Designing a minibinder against a bacterial HD domain protein

The target is a bacterial HD domain-containing protein, and the sequence used here may cover just one domain of it. The binding site is a stretch of short helices and loops that offers prolines, alanines and backbone groups, bordered by histidines and charged side chains.

Target sequence: MSAVVDHIIELFETKGQEPYGEDVTQAEHALQCAALADREGAGEALVIAALLHDIGHLIEEPDDGFGVHRHDVGGAAFLARHFPEAVVAPVRMHVAAKRYRVAIDPGYAARLSAASTHTLAHQGGPMSPEEVRAFEAEPHLQAALRVREWDDCGKVEGLVVAPVEAYRDRMERLLSA

Starting binder, 76 residues in three helices: SEEEILELWLKLKELIEEILKYDFEKISEEKLDKFFDQFIKIYEQIYGKLYKEDFKDFTKEEFFKKLKEYKKAINQ

Modelled complex:
Amino acid sequence: MSAVVDHIIELFETKGQEPYGEDVTQAEHALQCAALADREGAGEALVIAALLHDIGHLIEEPDDGFGVHRHDVGGAAFLARHFPEAVVAPVRMHVAAKRYRVAIDPGYAARLSAASTHTLAHQGGPMSPEEVRAFEAEPHLQAALRVREWDDCGKVEGLVVAPVEAYRDRMERLLSA
Amino acid sequence: SEEEILELWLKLKELIEEILKYDFEKISEEKLDKFFDQFIKIYEQIYGKLYKEDFKDFTKEEFFKKLKEYKKAINQ
Repeated sequence: MSAVVDHIIELFETKGQEPYGEDVTQAEHALQCAALADREGAGEALVIAALLHDIGHLIEEPDDGFGVHRHDVGGAAFLARHFPEAVVAPVRMHVAAKRYRVAIDPGYAARLSAASTHTLAHQGGPMSPEEVRAFEAEPHLQAALRVREWDDCGKVEGLVVAPVEAYRDRMERLLSA
Repeated sequence: SEEEILELWLKLKELIEEILKYDFEKISEEKLDKFFDQFIKIYEQIYGKLYKEDFKDFTKEEFFKKLKEYKKAINQ
């Protein structure tokens, strides 16, 4: 058993019980995203990327007085010490994926939650044309877009999903990769 | 400002939600044109506040194609 996987499970069981919006906890949101990935038959790395995409919220203090914290950046930095790029890149990119989708798909605005719409302005708004070109050149583009899709969907009150412990073995296997 | 961009995005979201209530195969061409013009005006305001040039130029056809794709996705 790995100390980092034990730590992640502990974060889900403690900090993960904090609210995510009004209807679910942080852990419930993350677990719903992993469940959606799993039900689609996504590979192990992408299921774990969905599970851990918001880990930055669990490892950082809210508003520490040093400005706006970016959970995607902080979460990706934490994960990069332990997981391969196949897990880390979609996590690092999932806020950028929102900015991308808004720039290229005019219907996407209707799909964003109120919370995601409010944070868009603070996260830089829709991508510029230059940013779109750079994002489309990323080798993990499709993985990031899939994680973003599950992120947008994983907010169902009362949905029963597998507990975080069900993902232990997958996380352990990916650490050796 | 971030507040002005947010207000414009909320107006855009409301407009798209209103458009999605219609059956695109039964709606008049005049109403489709009006909806597209409203979208373009909001979209241009957003990009004018953020950037000086190189707006994504949507045709009416591209706009409604994207909305049909979204409608199909939510009906799955």

All structures and binding outcomes here are computed, and none has been measured. Residues numbered 99 and above belong to the target, while lower numbers and all mutations belong to the binder. At the start, binder helix 1 lies along the target from Ala109 to His122, helix 2 meets the loop around Pro126, and helix 3 helps cover Pro106. Each variant is compared with its parent, the best design so far, and its mutations carry forward only if it becomes the new parent.

Loop residues Phe55 and Asp57 have no lasting contact with the target. What do F55Y and D57I do?

Result: Predicted binding is much stronger, and this variant becomes the parent. Both new side chains rest against Pro129, and Tyr55 hydrogen-bonds to Glu130. Together, the added hydroxyl and nonpolar surface probably extend the interface.

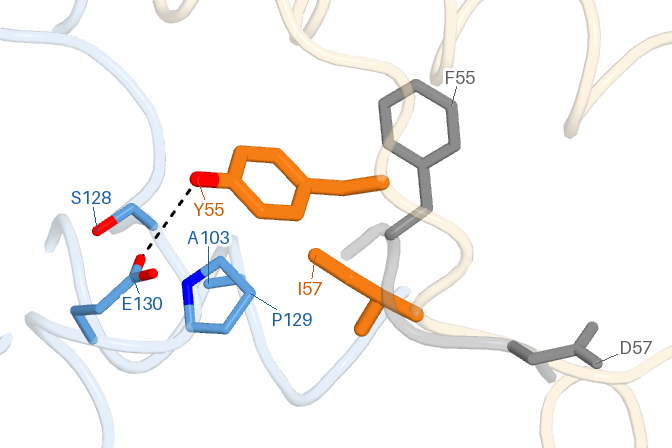
F55Y and D57I near Pro129 and Glu130, with old side chains gray, new ones orange and target residues blue. Each close-up shows one of several predicted models, with close polar atoms joined by dashes; the text follows the consensus of the predictions, so the two can differ.

Phe58, in the same loop, touches Ile104 and Pro106, and Phe63 in helix 3 also meets Pro106. How do F58H and F63Y fare?

Result: The variant scores far below the parent. Tyr63 still touches Pro106, but His58 leaves it and bonds to the Ile104 backbone, while Ile57 loses Pro129. The Pro106 ring seems to prefer nonpolar neighbours.

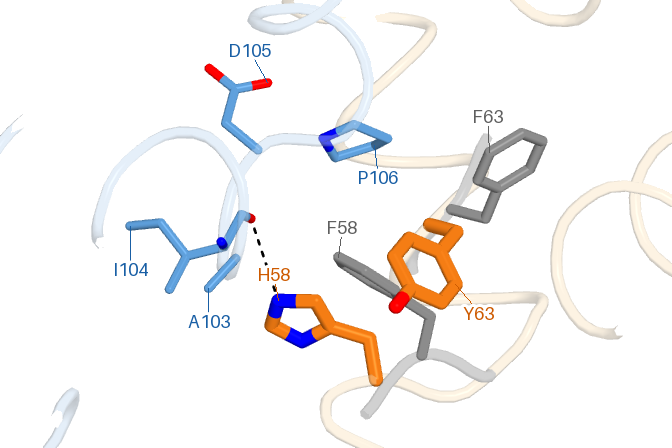
F58H and F63Y beside Ile104 and Pro106.

In helix 3, Phe63 covers Pro106, and Tyr70 lies against Gly107, Ala110 and Arg111. What follows from F63D with Y70L?

Result: The pair is predicted to be very harmful, and the binder cannot be placed reliably. A charge against the proline may be costly, as may losing the tyrosine ring.

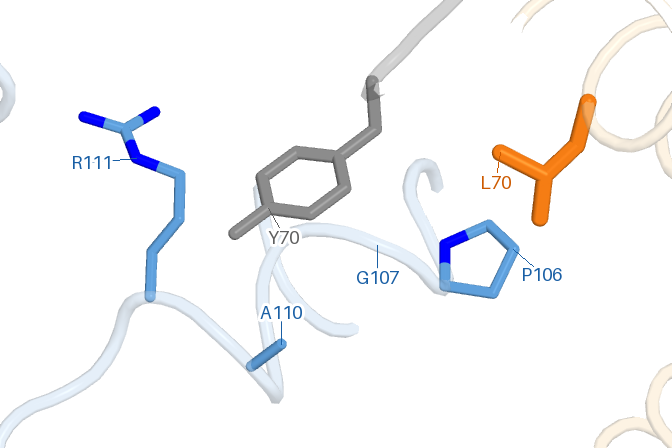
Y70L laid onto the parent's pose, near Gly107, Ala110 and Arg111.

Leu50 in helix 2 touches Gly125 and Pro126. What if L50A accompanies F58Y, at the contact with Ile104 and Pro106?

Result: Predicted binding is much weaker, with no dependable bound structure. Alanine probably covers less of the target loop, and the new hydroxyl may fit poorly.

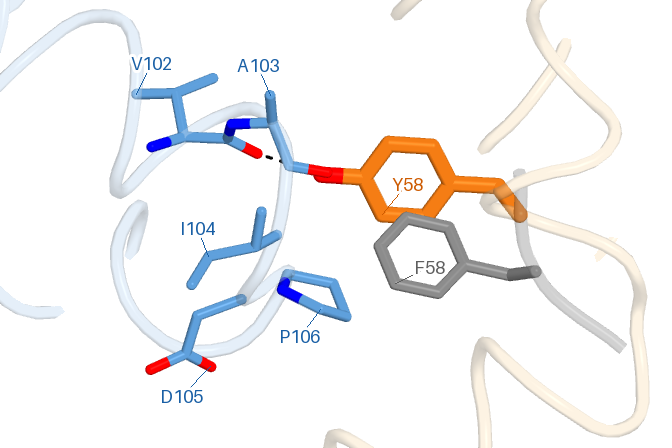
F58Y beside Ile104 and Pro106.

Lys13 in helix 1 only grazes Ala109, Ala110, Leu112 and Thr117. How does K13I do alongside F63L, at the Pro106 contact?

Result: It scores far below the parent, and its placement is uncertain. Both replacements are hydrophobic, so shape may matter too, or else lysine's ability to donate hydrogen bonds.

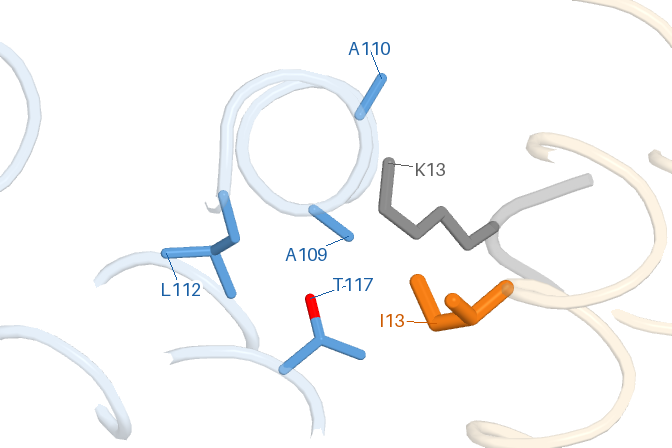
K13I near Ala109, Ala110, Leu112 and Thr117.

Trp9 in helix 1 touches Val102, Ala109, Leu120 and Pro126. Tyr51 in helix 2 bonds to Arg99, Glu131 and the backbone of Pro126 and Ser128. What about W9Q with Y51Q?

Result: Predicted binding is weaker. Gln9 bonds to Thr117 and nearby target backbone, but Gln51 holds nothing steadily, and Glu2 loses His122. The new bonds apparently fail to repay these losses.

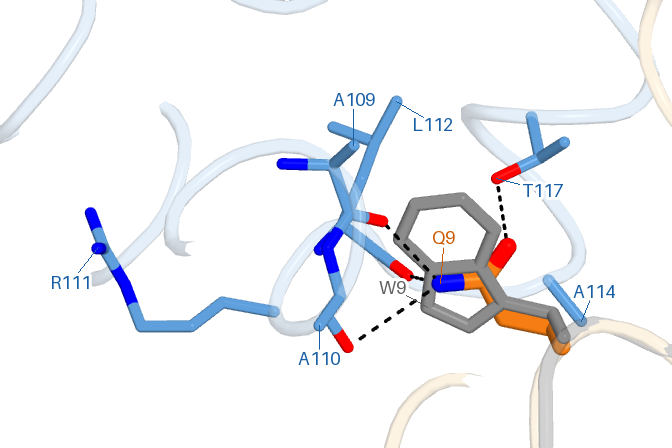
W9Q near Ala109, Leu112 and Thr117, with the parent laid onto the new pose.

Tyr55 engages Pro129 and Glu130, while Phe58 covers Ile104 and Pro106. What happens with Y55H and F58A?

Result: These mutations are predicted to be very harmful, leaving no trustworthy pose. The shorter side chains may fail to reach their partners.

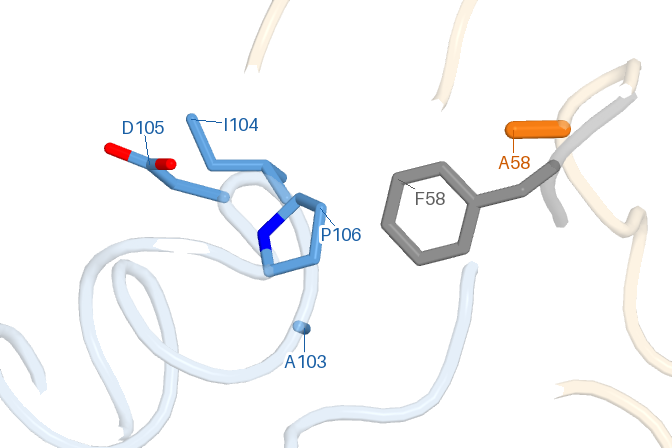
F58A laid onto the parent's pose, beside Ile104 and Pro106.

Trp9 spans Val102, Ala109, Leu120 and Pro126, whereas loop residue Phe24 has no regular target partner. How do W9L and F24L compare?

Result: The variant scores far above the parent and replaces it. Leu9 settles against Leu120 and Ala121, Leu6 gains Ala121, Leu12 gains Ala109, and Lys13 bonds to the Ala110 backbone, although Ile57 loses Pro129 and Tyr70 loses Ala110. A smaller nonpolar residue may let helix 1 seat better, but F24L could also contribute.

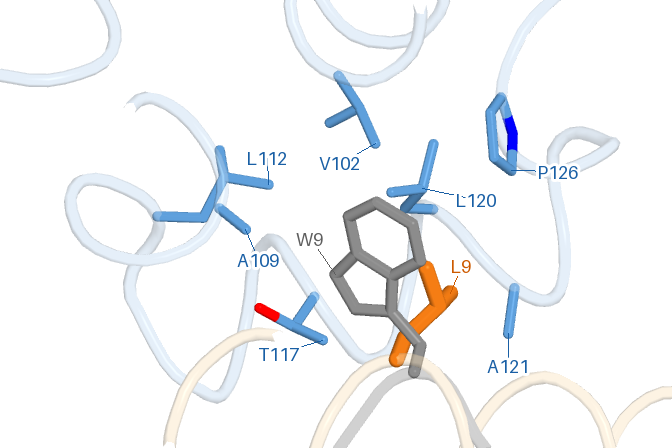
W9L among Val102, Leu120, Ala121 and Pro126.

Neither Lys52 nor Thr59, both in a loop, keeps in contact with the target. Do K52G and T59S matter?

Result: Predicted binding is about the same. The new residues also stay off the target, which probably explains the tolerance.

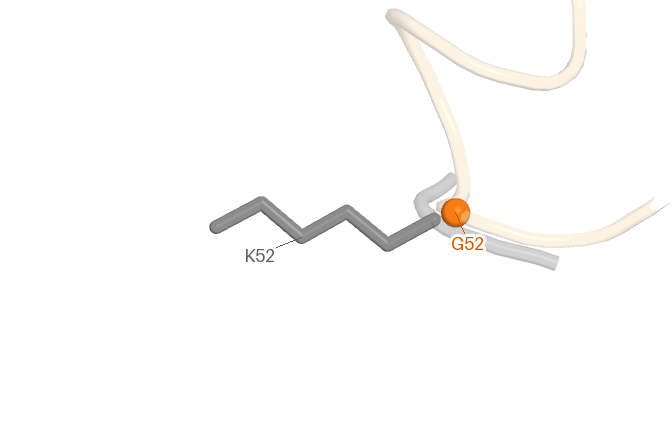
K52G, with no target residue close enough to draw.

Leu12 in helix 1 touches Ala109, and Phe58 still meets Ile104 and Pro106. What comes of L12T with F58M?

Result: The pair is predicted to be harmless but brings no gain. Thr12 just brushes Ala109, and Met58 keeps Pro106 while losing Ile104. Flexible, nonpolar methionine seems an adequate substitute for the ring.

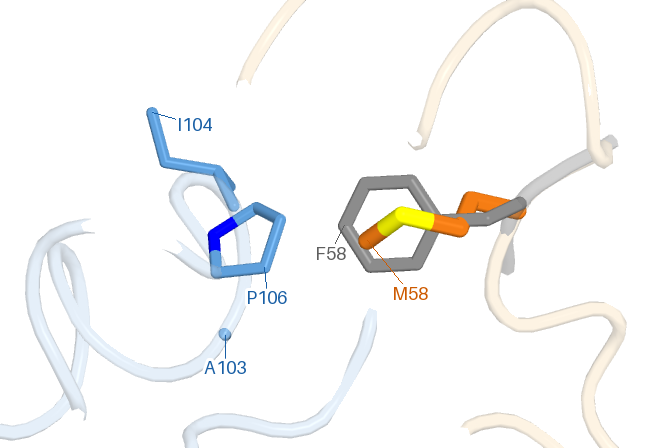
F58M beside Ala103, Ile104 and Pro106.

Leu20 in helix 1 scarcely reaches Ala110, and Lys52 has no target partner. What do L20V and K52G change?

Result: The variant scores level with the parent. Val20 and Glu17 lose Ala110 while Lys13 and Tyr70 settle against it, so the small shifts may cancel.

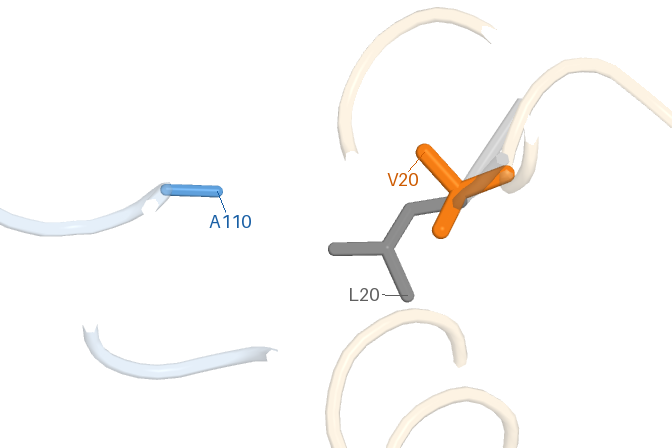
L20V near Ala110.

Leu9 touches Leu120 and Ala121. Tyr47 in helix 2 lies on Pro126 and Met127 and bonds to the Met127 backbone. How do L9F and Y47W fare?

Result: Predicted binding is much weaker. Phe9 reaches Val102, Leu120 and Pro126, and Trp47 touches Ala103 and Pro126 but lacks the backbone bond. Leu10, Lys13 and Ile16 lose contacts, suggesting that the added bulk unseats helix 1.

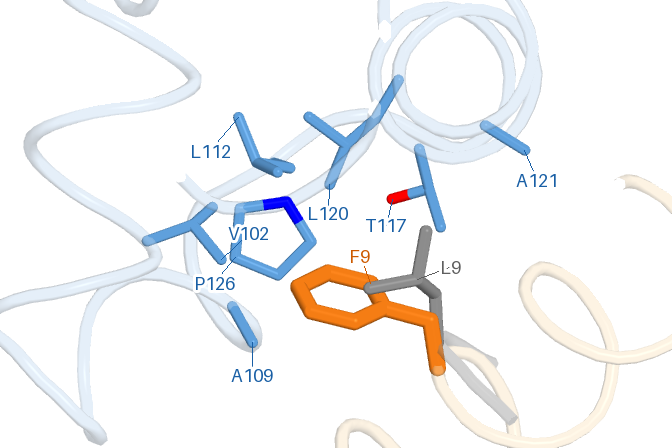
L9F among Val102, Leu120, Ala121 and Pro126.

Early in helix 1, Glu2 bonds to His122, and Leu6 touches Thr117, His118 and Ala121. What is the effect of E2T with L6Q?

Result: Predicted binding hardly changes. Thr2 rests on Ala121 and His122, while Gln6 keeps Ala121 and bonds to His118. This edge appears to accept neutral polar side chains.

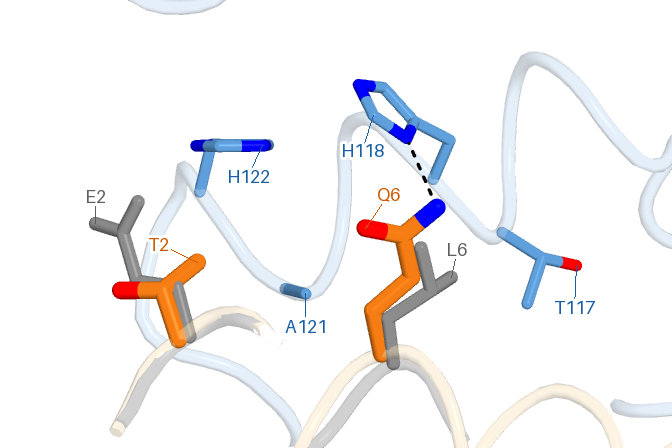
L6Q and E2T beside His118, Ala121 and His122.

Tyr43 in helix 2 bonds to the backbone of Val102 and Ala103. What if Y43L joins L6D, at the contact with Thr117, His118 and Ala121?

Result: The variant falls far below the parent, with no convincing bound arrangement. Leucine cannot make the tyrosine's bonds, and short, charged aspartate may suit position 6 less well than leucine or glutamine.

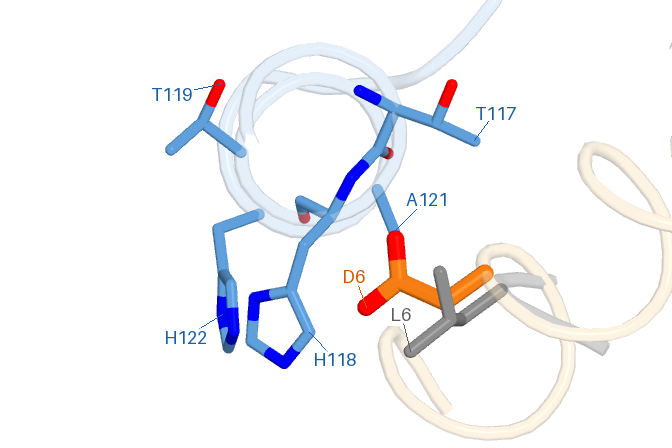
L6D laid onto the parent's pose, near Thr117, His118 and Ala121.

Thr59 in the loop and Glu62 in helix 3 both lack a steady target partner. What do T59S and E62L do?

Result: They are predicted to be helpful, and the variant becomes the parent. Neither new residue engages the target. Ile57 regains Pro129, while Tyr43 loses Val102 and Leu50 loses Pro126, so the contacts do not clearly explain the gain.

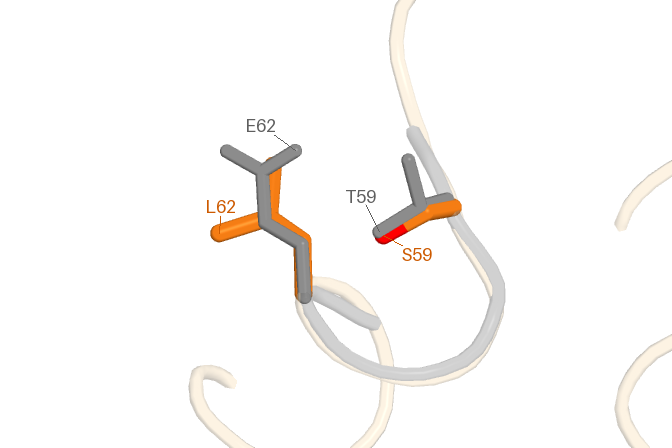
T59S and E62L, with no target residue close enough to draw.

Phe39 in helix 2 touches Pro106, as does Phe58, which also meets Ile104. How does F39D with F58L turn out?

Result: It scores far below the parent. Leu58 keeps Pro106, but Asp39 and Ile16 lose it. Since methionine is tolerated at 58, the aspartate is the likelier cause, though it is not tested alone.

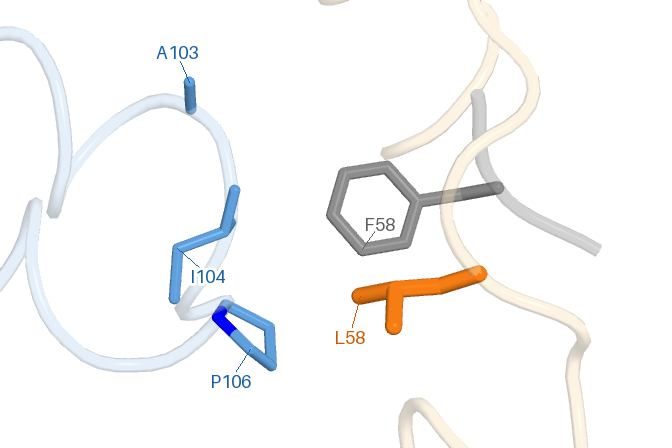
F58L beside Ala103, Ile104 and Pro106.

Leu12 rests on Ala109, and Tyr70 on Gly107. What happens with L12D and Y70F?

Result: Predicted binding is much weaker, and no reliable pose emerges. Position 12 accepts threonine, so charge may be the problem, but the missing tyrosine hydroxyl could matter too.

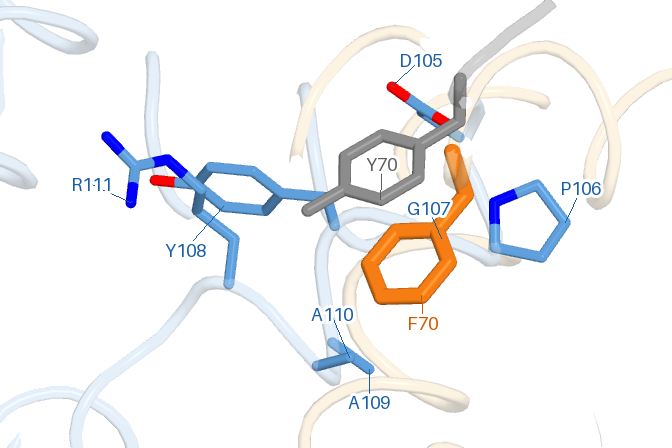
Y70F laid onto the parent's pose, near Gly107, Ala110 and Arg111.

The best design carries W9L, F24L, F55Y, D57I, T59S and E62L. It scores far above the start, and its interface is predicted with confidence.

Final sequence: SEEEILELLLKLKELIEEILKYDLEKISEEKLDKFFDQFIKIYEQIYGKLYKEDYKIFSKELFFKKLKEYKKAINQ

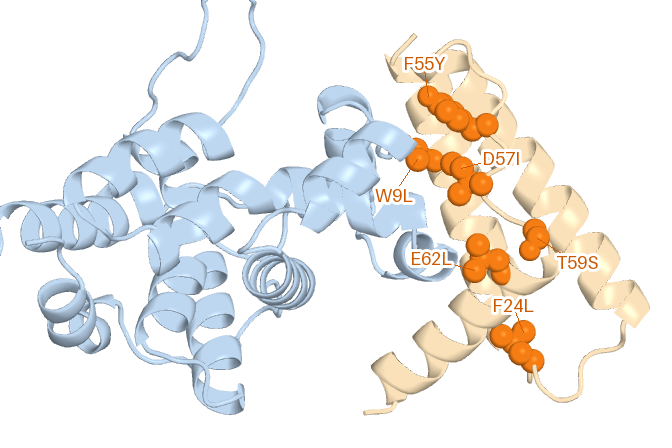
The final complex, with the target pale blue, the binder pale orange and side chains that differ from the start as orange spheres.

The predictions favor nonpolar cover for the target's prolines: Ile16, Phe39, Phe58 and Phe63 around Pro106, Ile46 and Tyr47 on Pro126, and Tyr55 and Ile57 on Pro129. Tyrosines suit positions 47, 51 and 55, where they also hydrogen-bond to the Pro126 to Glu131 stretch. Along helix 1, they favor a compact leucine at 9, facing Leu120 and Ala121, and a lysine at 13 that reaches the target backbone. Methionine at 58 and neutral polar residues at 2, 6 and 12 are tolerated.

Because the mutations come in pairs, individual blame is uncertain. Still, the predictions argue against aspartate at 6, 12, 39 or 63, small or polar residues at 58, added bulk at 9 and 47 together, and giving up the hydrogen bonds of Tyr51.